# Editing a minibinder against holo-[acyl-carrier-protein] synthase

The target is holo-[acyl-carrier-protein] synthase from Actinomycetes.

Target sequence: MTVVGIGVDLVHVPSFADQLEQPGTTFATAFLPGERSDVRSRPSDSARHFAVRWAAKEAVVKAWSASLHGEPPVMDEQVHHLIEVVADAWGRPRIRLHGEVAKHLDGHALEVSLSHDGDYAIAYVVLSR

Starting binder: SRRLRIDFNADPETAEGVIEYLAEVSREARRQGATPEQFLDAIQRAAEQYIGAPVFVSPRARR

Backbone model:
């Protein structure tokens, strides 16, 4: 498989936490039930765990966009609910794609790394085909 | 703003290798006290210089 796109996203956790608490926040529809369950299962720091998953969704979009360089956009709508961060039994993150995003990226592979340091959550995504 | 100097010898032939390389650049940028802008610049330069793949790096989170 060959790398066709790279995405990196950086989320300022305190600012994200403020947005997460706003009534009518768009984040209410971005996270899937499995993601919410995974974050709630942790003893503290829900905002950081949501922030790093948001960074991962954004990084996937950026990696995909990079792979389309010179081509028209494929989708104009919000796709964050179609990009799921799934942890295995040992907590290692993977990306699961749904709906039209899964169809567009059929035959591709995604590699993800998540971290946080100080006030920032960081996601790195590599898209291969 | 001053661009960071980061020396890192890597051979990112695989997706896992690319991630390890970018993570190492990230650790060095943080060690040097990078601002968010310097951090993203360092990542973008590292990816473009050593990986040769199209790269899209932005500080903006969607909504």
């Amino acid at each position: 498989m060959t790398v066709v796109g790279i995405g990196v996203d950086l989320v300022h956790v305190p600012s994200f936490a403020d947005q997460l608490e706003q009534p009518g926040t768009t984040f209410a529809t971005a996270f899937l039930p499995g993601e919410r369950s995974d974050v709630r299962s942790r003893p503290s720091d829900s905002a950081r765990h949501f922030a790093v998953r948001w960074a991962a969704k954004e990084a996937v979009v950026k990696a995909w966009s990079a792979s389309l360089h010179g081509e028209p956009p494929v989708m104009d709508e919000q796709v964050h609910h179609l990009i799921e961060v799934v942890a295995d039994a040992w907590g290692r993150p993977r990306i699961r794609l749904h709906g039209e995003v899964a169809k567009h990226l059929d035959g591709h592979a995604l590699e993800v790394s998540l971290s946080h340091d100080g006030d920032y959550a960081i996601a790195y995504v590599v898209l291969s085909r | 703003s001053r661009r960071l100097r980061i020396d890192f010898n890597a051979d990112p032939e695989t997706a896992e290798g690319v991630i390890e390389y970018l993570a190492e650049v990230s650790r060095e940028a943080r060690r040097q006290g990078a601002t968010p802008e310097q951090f993203l610049d360092a990542i973008q330069r590292a990816a473009e210089q050593y990986i040769g793949a199209p790269v899209f790096v932005s500080p903006r989170a969607r909504r």

Every structure and outcome here reflects a computed view of the interface, and none comes from an experiment.

## 1. A47R+P54E

The predicted interaction between the target and the A47R+P54E mutant suffers. In the parent sequence (the best design so far), binder Ala47 only grazes target Ile6, while loop residue Pro54 rests on target Ala66 and makes a backbone hydrogen bond with Ile6. The mutant cannot be placed reliably, so its contacts are unknown. Losing proline's rigidity may matter, but either edit could be responsible, and both are dropped.

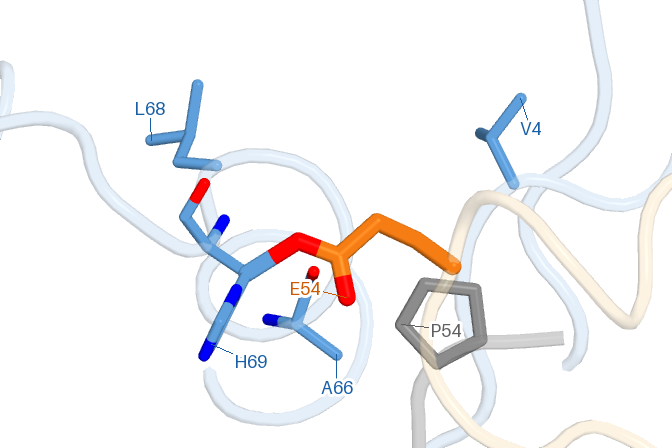
P54E near target Val4, Ala66 and His69, with the old side chain gray, the new one orange and target residues blue. Here and below, any dashes link polar atoms that lie close in one sampled model; some don't hold up in repeat predictions, and the text doesn't count them.

## 2. A15M+E16W

Modelled binding by A15M+E16W trails that of the parent sequence. On the binder's first helix, Ala15 touches target Glu111 and Val126, and Glu16 sits against that same glutamate. Tryptophan removes a like-charge pairing, yet no dependable pose emerges. Two larger neighboring side chains may be more than this patch can accommodate.

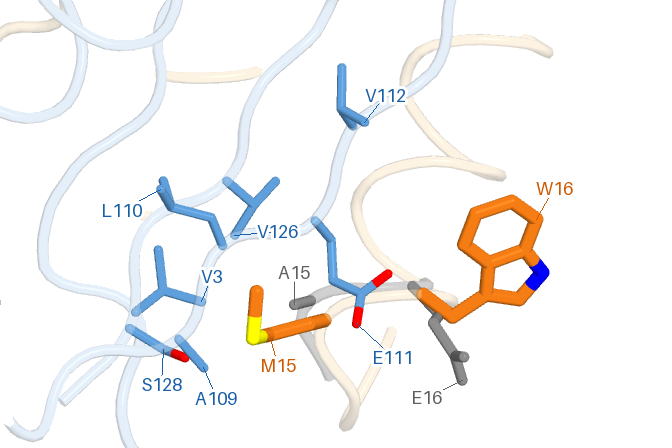
A15M+E16W beside target Glu111, Val112 and Val126.

## 3. P54S+F56R

Here P54S+F56R lowers predicted binding. Binder Pro54 and strand residue Phe56 both pair with the backbone of target Ile6, and Phe56 lies against target Lys62 and Ser65. The mutant's placement is uncertain. Plausibly, serine loosens the loop, or arginine brings an unwelcome positive charge toward the lysine.

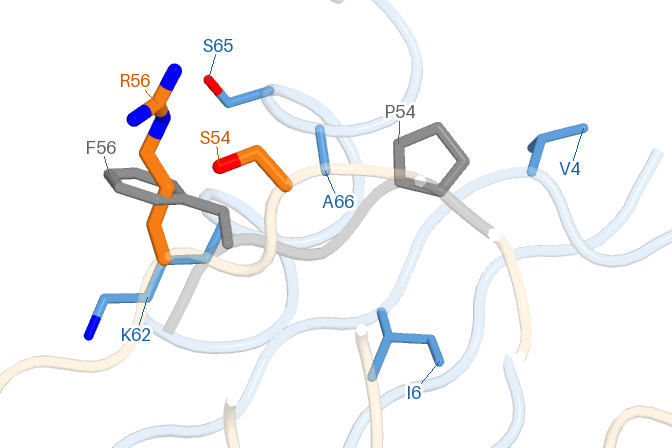
P54S+F56R with target Ile6, Lys62, Ser65 and Ala66.

## 4. I19K+V57I

The target's interaction with I19K+V57I is predicted to weaken. Binder Ile19, on the first helix, covers target Glu111, Val112, Ser113 and Val126, while binder Val57 meets target Val8. No trustworthy pose shows whether lysine reaches Glu111. Trading a branched hydrophobic group for a charge is the more drastic edit and the likelier cause.

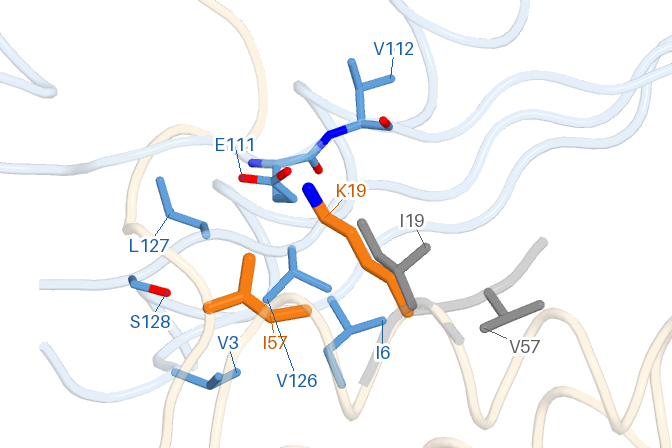
I19K+V57I laid onto the parent's pose, near target Ile6, Glu111 and Val126.

## 5. I19N+F39L

Computed binding by I19N+F39L falls behind that of the parent sequence. Binder Ile19 again turns polar, and Phe39, on the second helix, gives up the ring that contacts target Leu10 and Ile122. The new contacts are unresolved, but both edits offer less nonpolar surface to cover the target's strands.

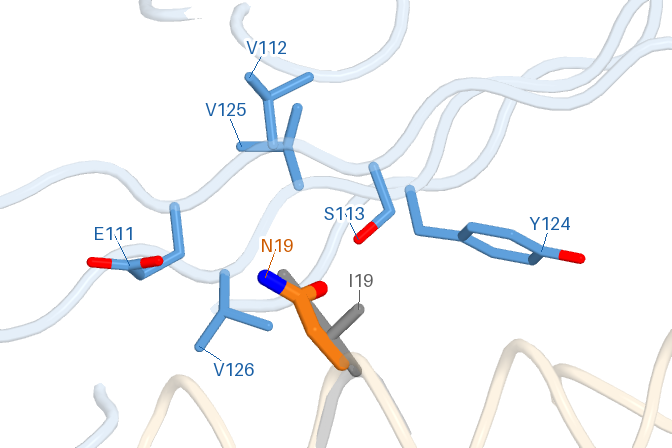
I19N among target Glu111, Ser113, Tyr124 and Val126.

## 6. L40F+A47E

The pair L40F+A47E reduces expected binding. On the binder's second helix, Leu40 leans on target Leu10 and Ala47 brushes target Ile6. The mutant finds no convincing pose. A rigid ring may fit poorly at the first site, or a carboxylate may be costly beside the nonpolar second.

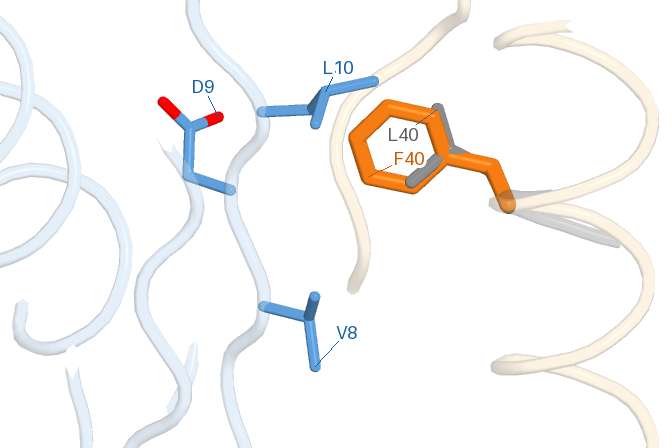
L40F next to target Val8, Asp9 and Leu10.

## 7. I51H+V57E

With I51H+V57E, the modelled interaction suffers. Binder Ile51, on the second helix, and Val57, on the strand, contact target Ile6 and Val8 respectively. Those hydrocarbon side chains offer histidine and glutamate no polar partner, a possible explanation that the mutant's uncertain structure cannot confirm.

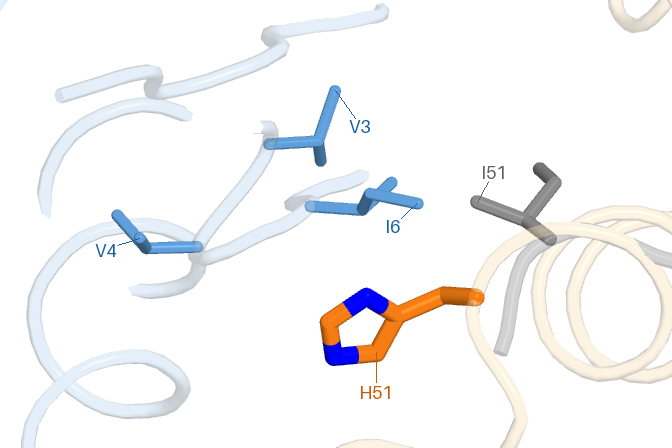
I51H overlaid on the parent's pose, with target Val3, Val4 and Ile6.

## 8. A15F+F39Q

Binding by A15F+F39Q is predicted to fall short of the parent sequence's. Binder position 15 gains bulk where alanine meets target Glu111 and Val126, and position 39 turns polar where phenylalanine meets target Leu10 and Ile122. Crowding and lost hydrophobic burial are both plausible, with no reliable pose to distinguish them.

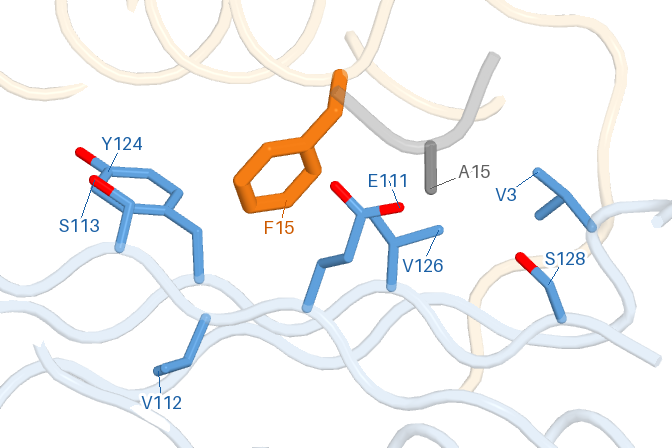
A15F near target Val3, Glu111, Val126 and Ser128.

## 9. A15G+I43R

Here A15G+I43R sharply lowers predicted binding. Glycine removes binder Ala15's methyl group near target Val126 and tends to destabilize helices. Binder Ile43, on the second helix, sits on target Val8, where arginine's charge would probably be expensive to bury. This mutant also lacks a credible placement, and the starting design remains the parent sequence.

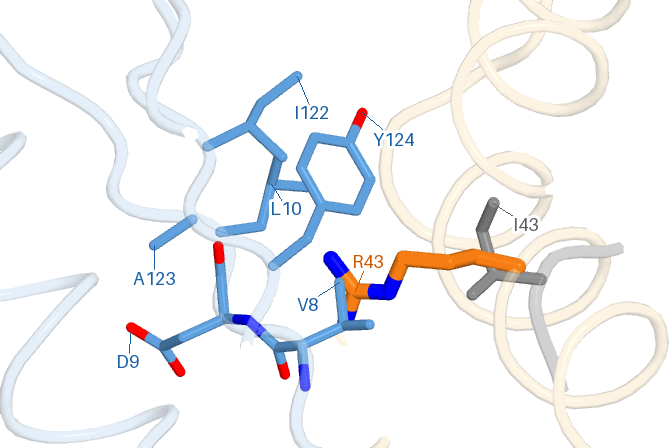
I43R superposed on the parent's pose, near target Val8, Leu10, Ile122 and Tyr124.

## 10. S26G+P59L

The predicted interaction between the target and S26G+P59L benefits greatly. Binder Pro59 has no steady contact, whereas Leu59 nestles against target Leu10 and Tyr120. On the first helix, Gly26 gives up serine's hydrogen bond to target Tyr124 and hardly reaches it.

Elsewhere, binder Phe56 gains a backbone hydrogen bond with target Val8, and binder Leu22 and Ala53 reach target Ile6, although binder Val57 eases off Val8. Leucine likely helps by covering nonpolar surface and suiting a strand better than proline, though neither edit is tested alone. Both are carried forward.

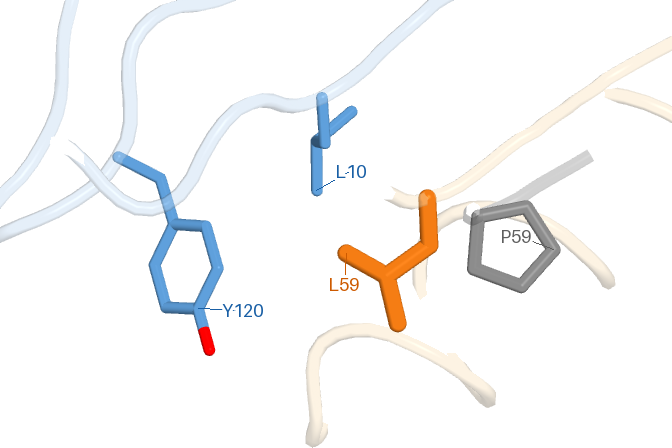
P59L beside target Leu10 and Tyr120.

## 11. A23V+F56E

Modelled binding by A23V+F56E surpasses that of the parent sequence. Binder Val23, on the first helix, contacts target Tyr124 as alanine does. Glu56 retains the backbone bonds to target Ile6 and Val8 and the packing against Lys62, Ser65 and Ala66, and adds a hydrogen bond to Ser65. A ring is apparently unnecessary on this partly polar patch. Binder Pro54 also picks up target Val4, while binder Ile51 leaves target Ile6. Both edits join the parent sequence.

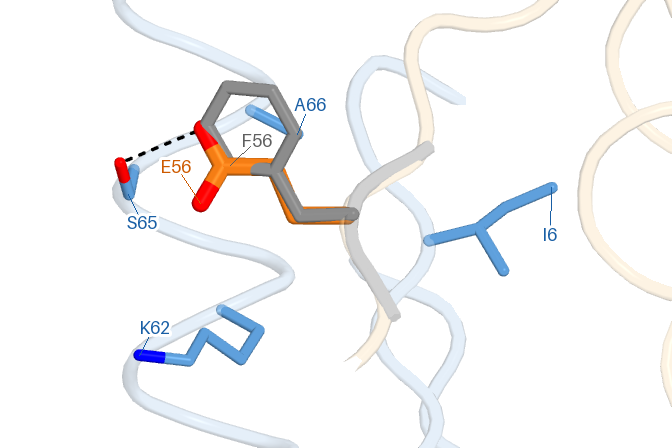
F56E with target Ile6, Lys62, Ser65 and Ala66.

## 12. E13D+L59R

The pair E13D+L59R cuts computed binding substantially. Binder loop position 13 makes no lasting contact either way. Arg59 still touches target Leu10 and Tyr120 and even hydrogen-bonds to the tyrosine. Its neighbor, binder Arg60, gains a salt bridge with target Glu58 but loses its packing on target Val11 and its backbone bond with His12. The added polar contacts seem a poor trade for backbone pairing and a nonpolar residue at 59.

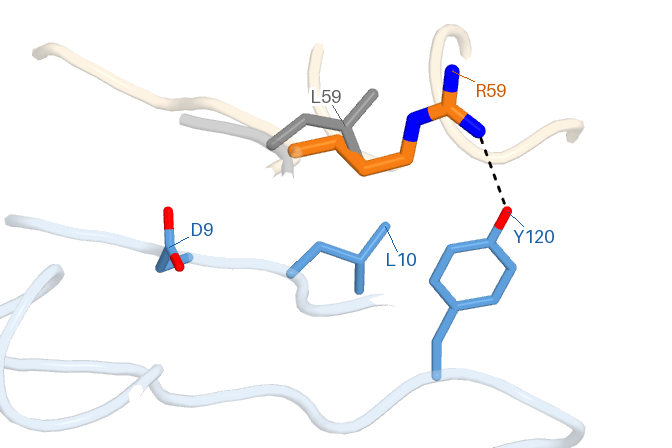
L59R near target Asp9, Leu10 and Tyr120.

## 13. P54S+E56R

The target's modelled interaction with P54S+E56R suffers badly. Binder Ser54 keeps none of proline's contacts with target Val4, Ile6 and Ala66. Arg56 touches only Ala66, without the hydrogen bonds to target Ile6, Val8 and Ser65. New packing by binder Phe39 and Ile51 does not compensate. The start of the binder's strand appears to peel away, so side-chain edits can cost backbone bonds too.

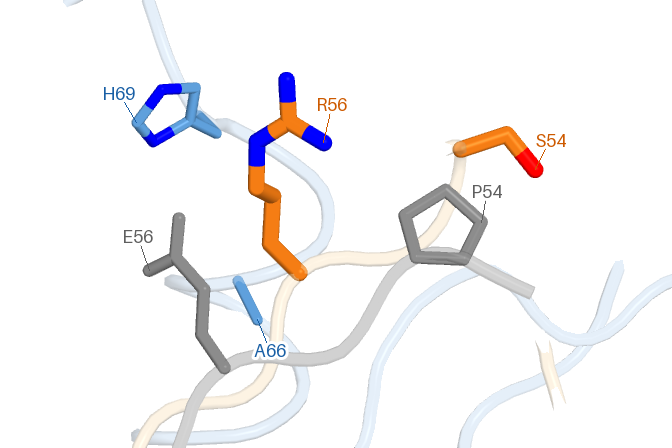
P54S+E56R near target Ala66 and His69, with the old binder laid onto the new pose.

## 14. P36I+L59H

Predicted binding by P36I+L59H lags far behind that of the parent sequence. On the binder's second helix, Ile36 keeps proline's contact with target Tyr120 and adds Leu10. His59, however, only skims target Asp9 and Leu10, and binder Arg60 slips off target Val11. Losing leucine's fit against Leu10 and Tyr120 is a likely cause, although Ile36 may also compete for that space.

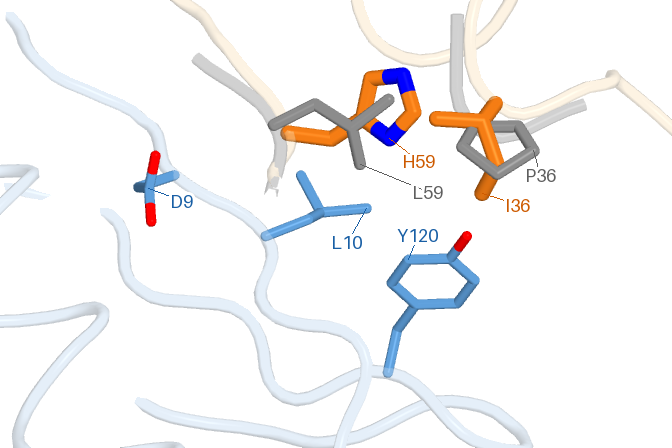
P36I+L59H around target Asp9, Leu10 and Tyr120.

## 15. E16D+P54G

Here E16D+P54G greatly lowers expected binding. Aspartate shortens binder residue 16, near target Glu111, without removing its negative charge. Glycine removes the proline ring that rests on target Val4 and Ala66. The mutant has no well-defined pose, but a more flexible approach to the strand would fit the other losses involving Pro54.

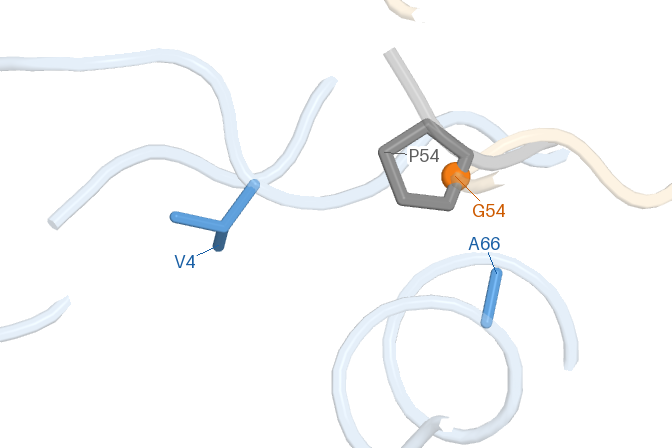
P54G with target Val4 and Ala66.

## 16. E56R+V57I

The computed interaction with E56R+V57I deteriorates markedly. Binder Ile57 makes fuller contact with target Val8 than valine does, but Arg56 loses the backbone bond to Val8, the hydrogen bond to target Ser65 and the contact with Ala66. Binder Pro54 is retained this time, though it leaves target Val4. That strengthens the suspicion that arginine itself is a poor neighbor for target Lys62.

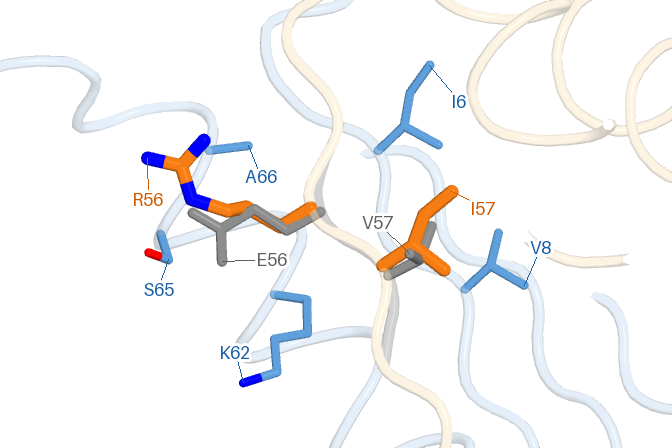
E56R+V57I beside target Ile6, Val8, Lys62 and Ser65.

## 17. A53L+R60S

Binding by A53L+R60S is predicted to exceed that of the parent sequence. In the binder's loop, Leu53 keeps alanine's contact with target Ile6 and extends to Val3. On the strand, Ser60 gives up arginine's contacts with target Val11, Gln19 and Phe27, but preserves the backbone bonds to Leu10 and His12 and hydrogen-bonds to Asp9.

Binder Ala61 now meets target Ser15 and Phe16, and binder Arg63 meets target His12, perhaps because the smaller serine lets the tail settle. Either edit could supply the gain, and both are kept.

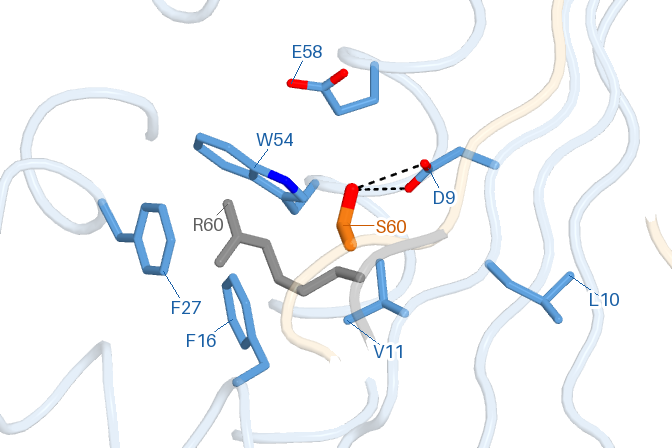
R60S among target Asp9, Leu10, Val11, Phe16 and Phe27.

## 18. E56D+S58Q

The pair E56D+S58Q lowers modelled binding steeply. Both binder positions keep their backbone pairing, but the shorter Asp56 loses target Ser65 and Ala66, and Gln58 exchanges serine's hydrogen bond to target Asp9 for contact with Lys62. The binder's tail also loses contacts with target His12 and Ser15. Side-chain length seems to matter even when charge is conserved, and neither edit is kept.

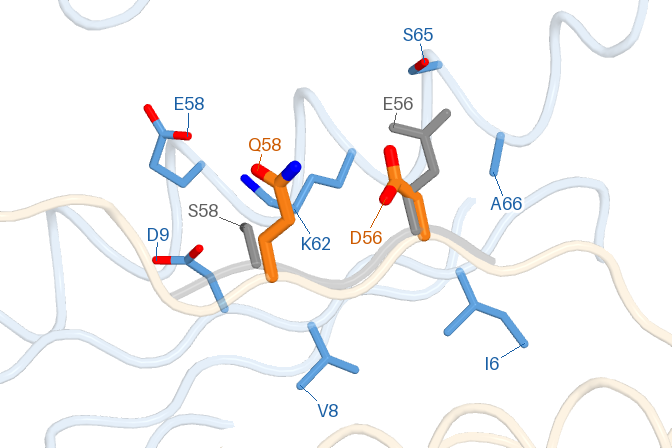
E56D+S58Q with target Asp9, Lys62, Ser65 and Ala66.

## What the predictions favor

The best design is mutant 17, which carries A23V+S26G+A53L+F56E+P59L+R60S. It has a confidently modelled interface and far better predicted binding than the start.

Final binder: SRRLRIDFNADPETAEGVIEYLVEVGREARRQGATPEQFLDAIQRAAEQYIGLPVEVSLSARR

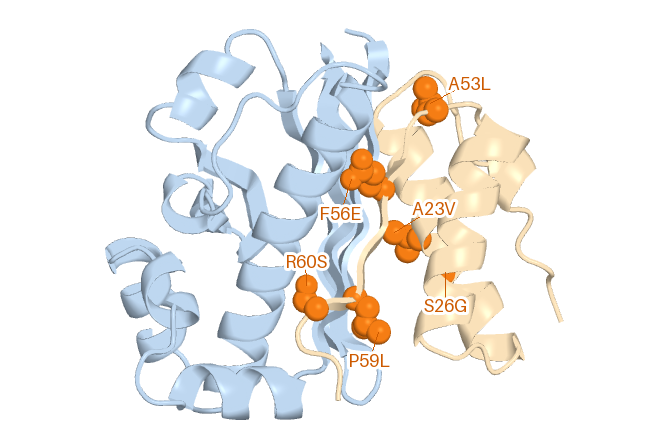
The final complex, with the target pale blue, the binder pale orange and side chains that differ from the start as orange spheres.

The predictions favor a binder whose residues 54 to 60 pair, backbone to backbone, with target Ile6, Val8, Leu10 and His12. Along this stretch they prefer a rigid Pro54, a Glu56 long enough to reach target Ser65, and small serines at 58 and 60 that hydrogen-bond to target Asp9. Nonpolar residues flank it, with binder Leu53 on target Val3 and Ile6, and binder Leu59 on target Leu10 and Tyr120.

The favored helices present a hydrophobic face. Binder Val18, Ile19, Leu22 and Val23 cover the area around target Tyr124 and Val126, while binder Phe39, Leu40 and Ile43 cover target Val8, Leu10 and Ile122. Binder Arg30 adds a salt bridge to target Asp117.

Because the edits come in pairs, preferences at single positions remain inferences. With that caveat, the predictions argue against polar or charged residues at binder positions 19, 39, 43 and 59, bulk at 15, arginine at 56 and replacing Pro54. They also disfavor gaining a side-chain contact at the expense of backbone pairing.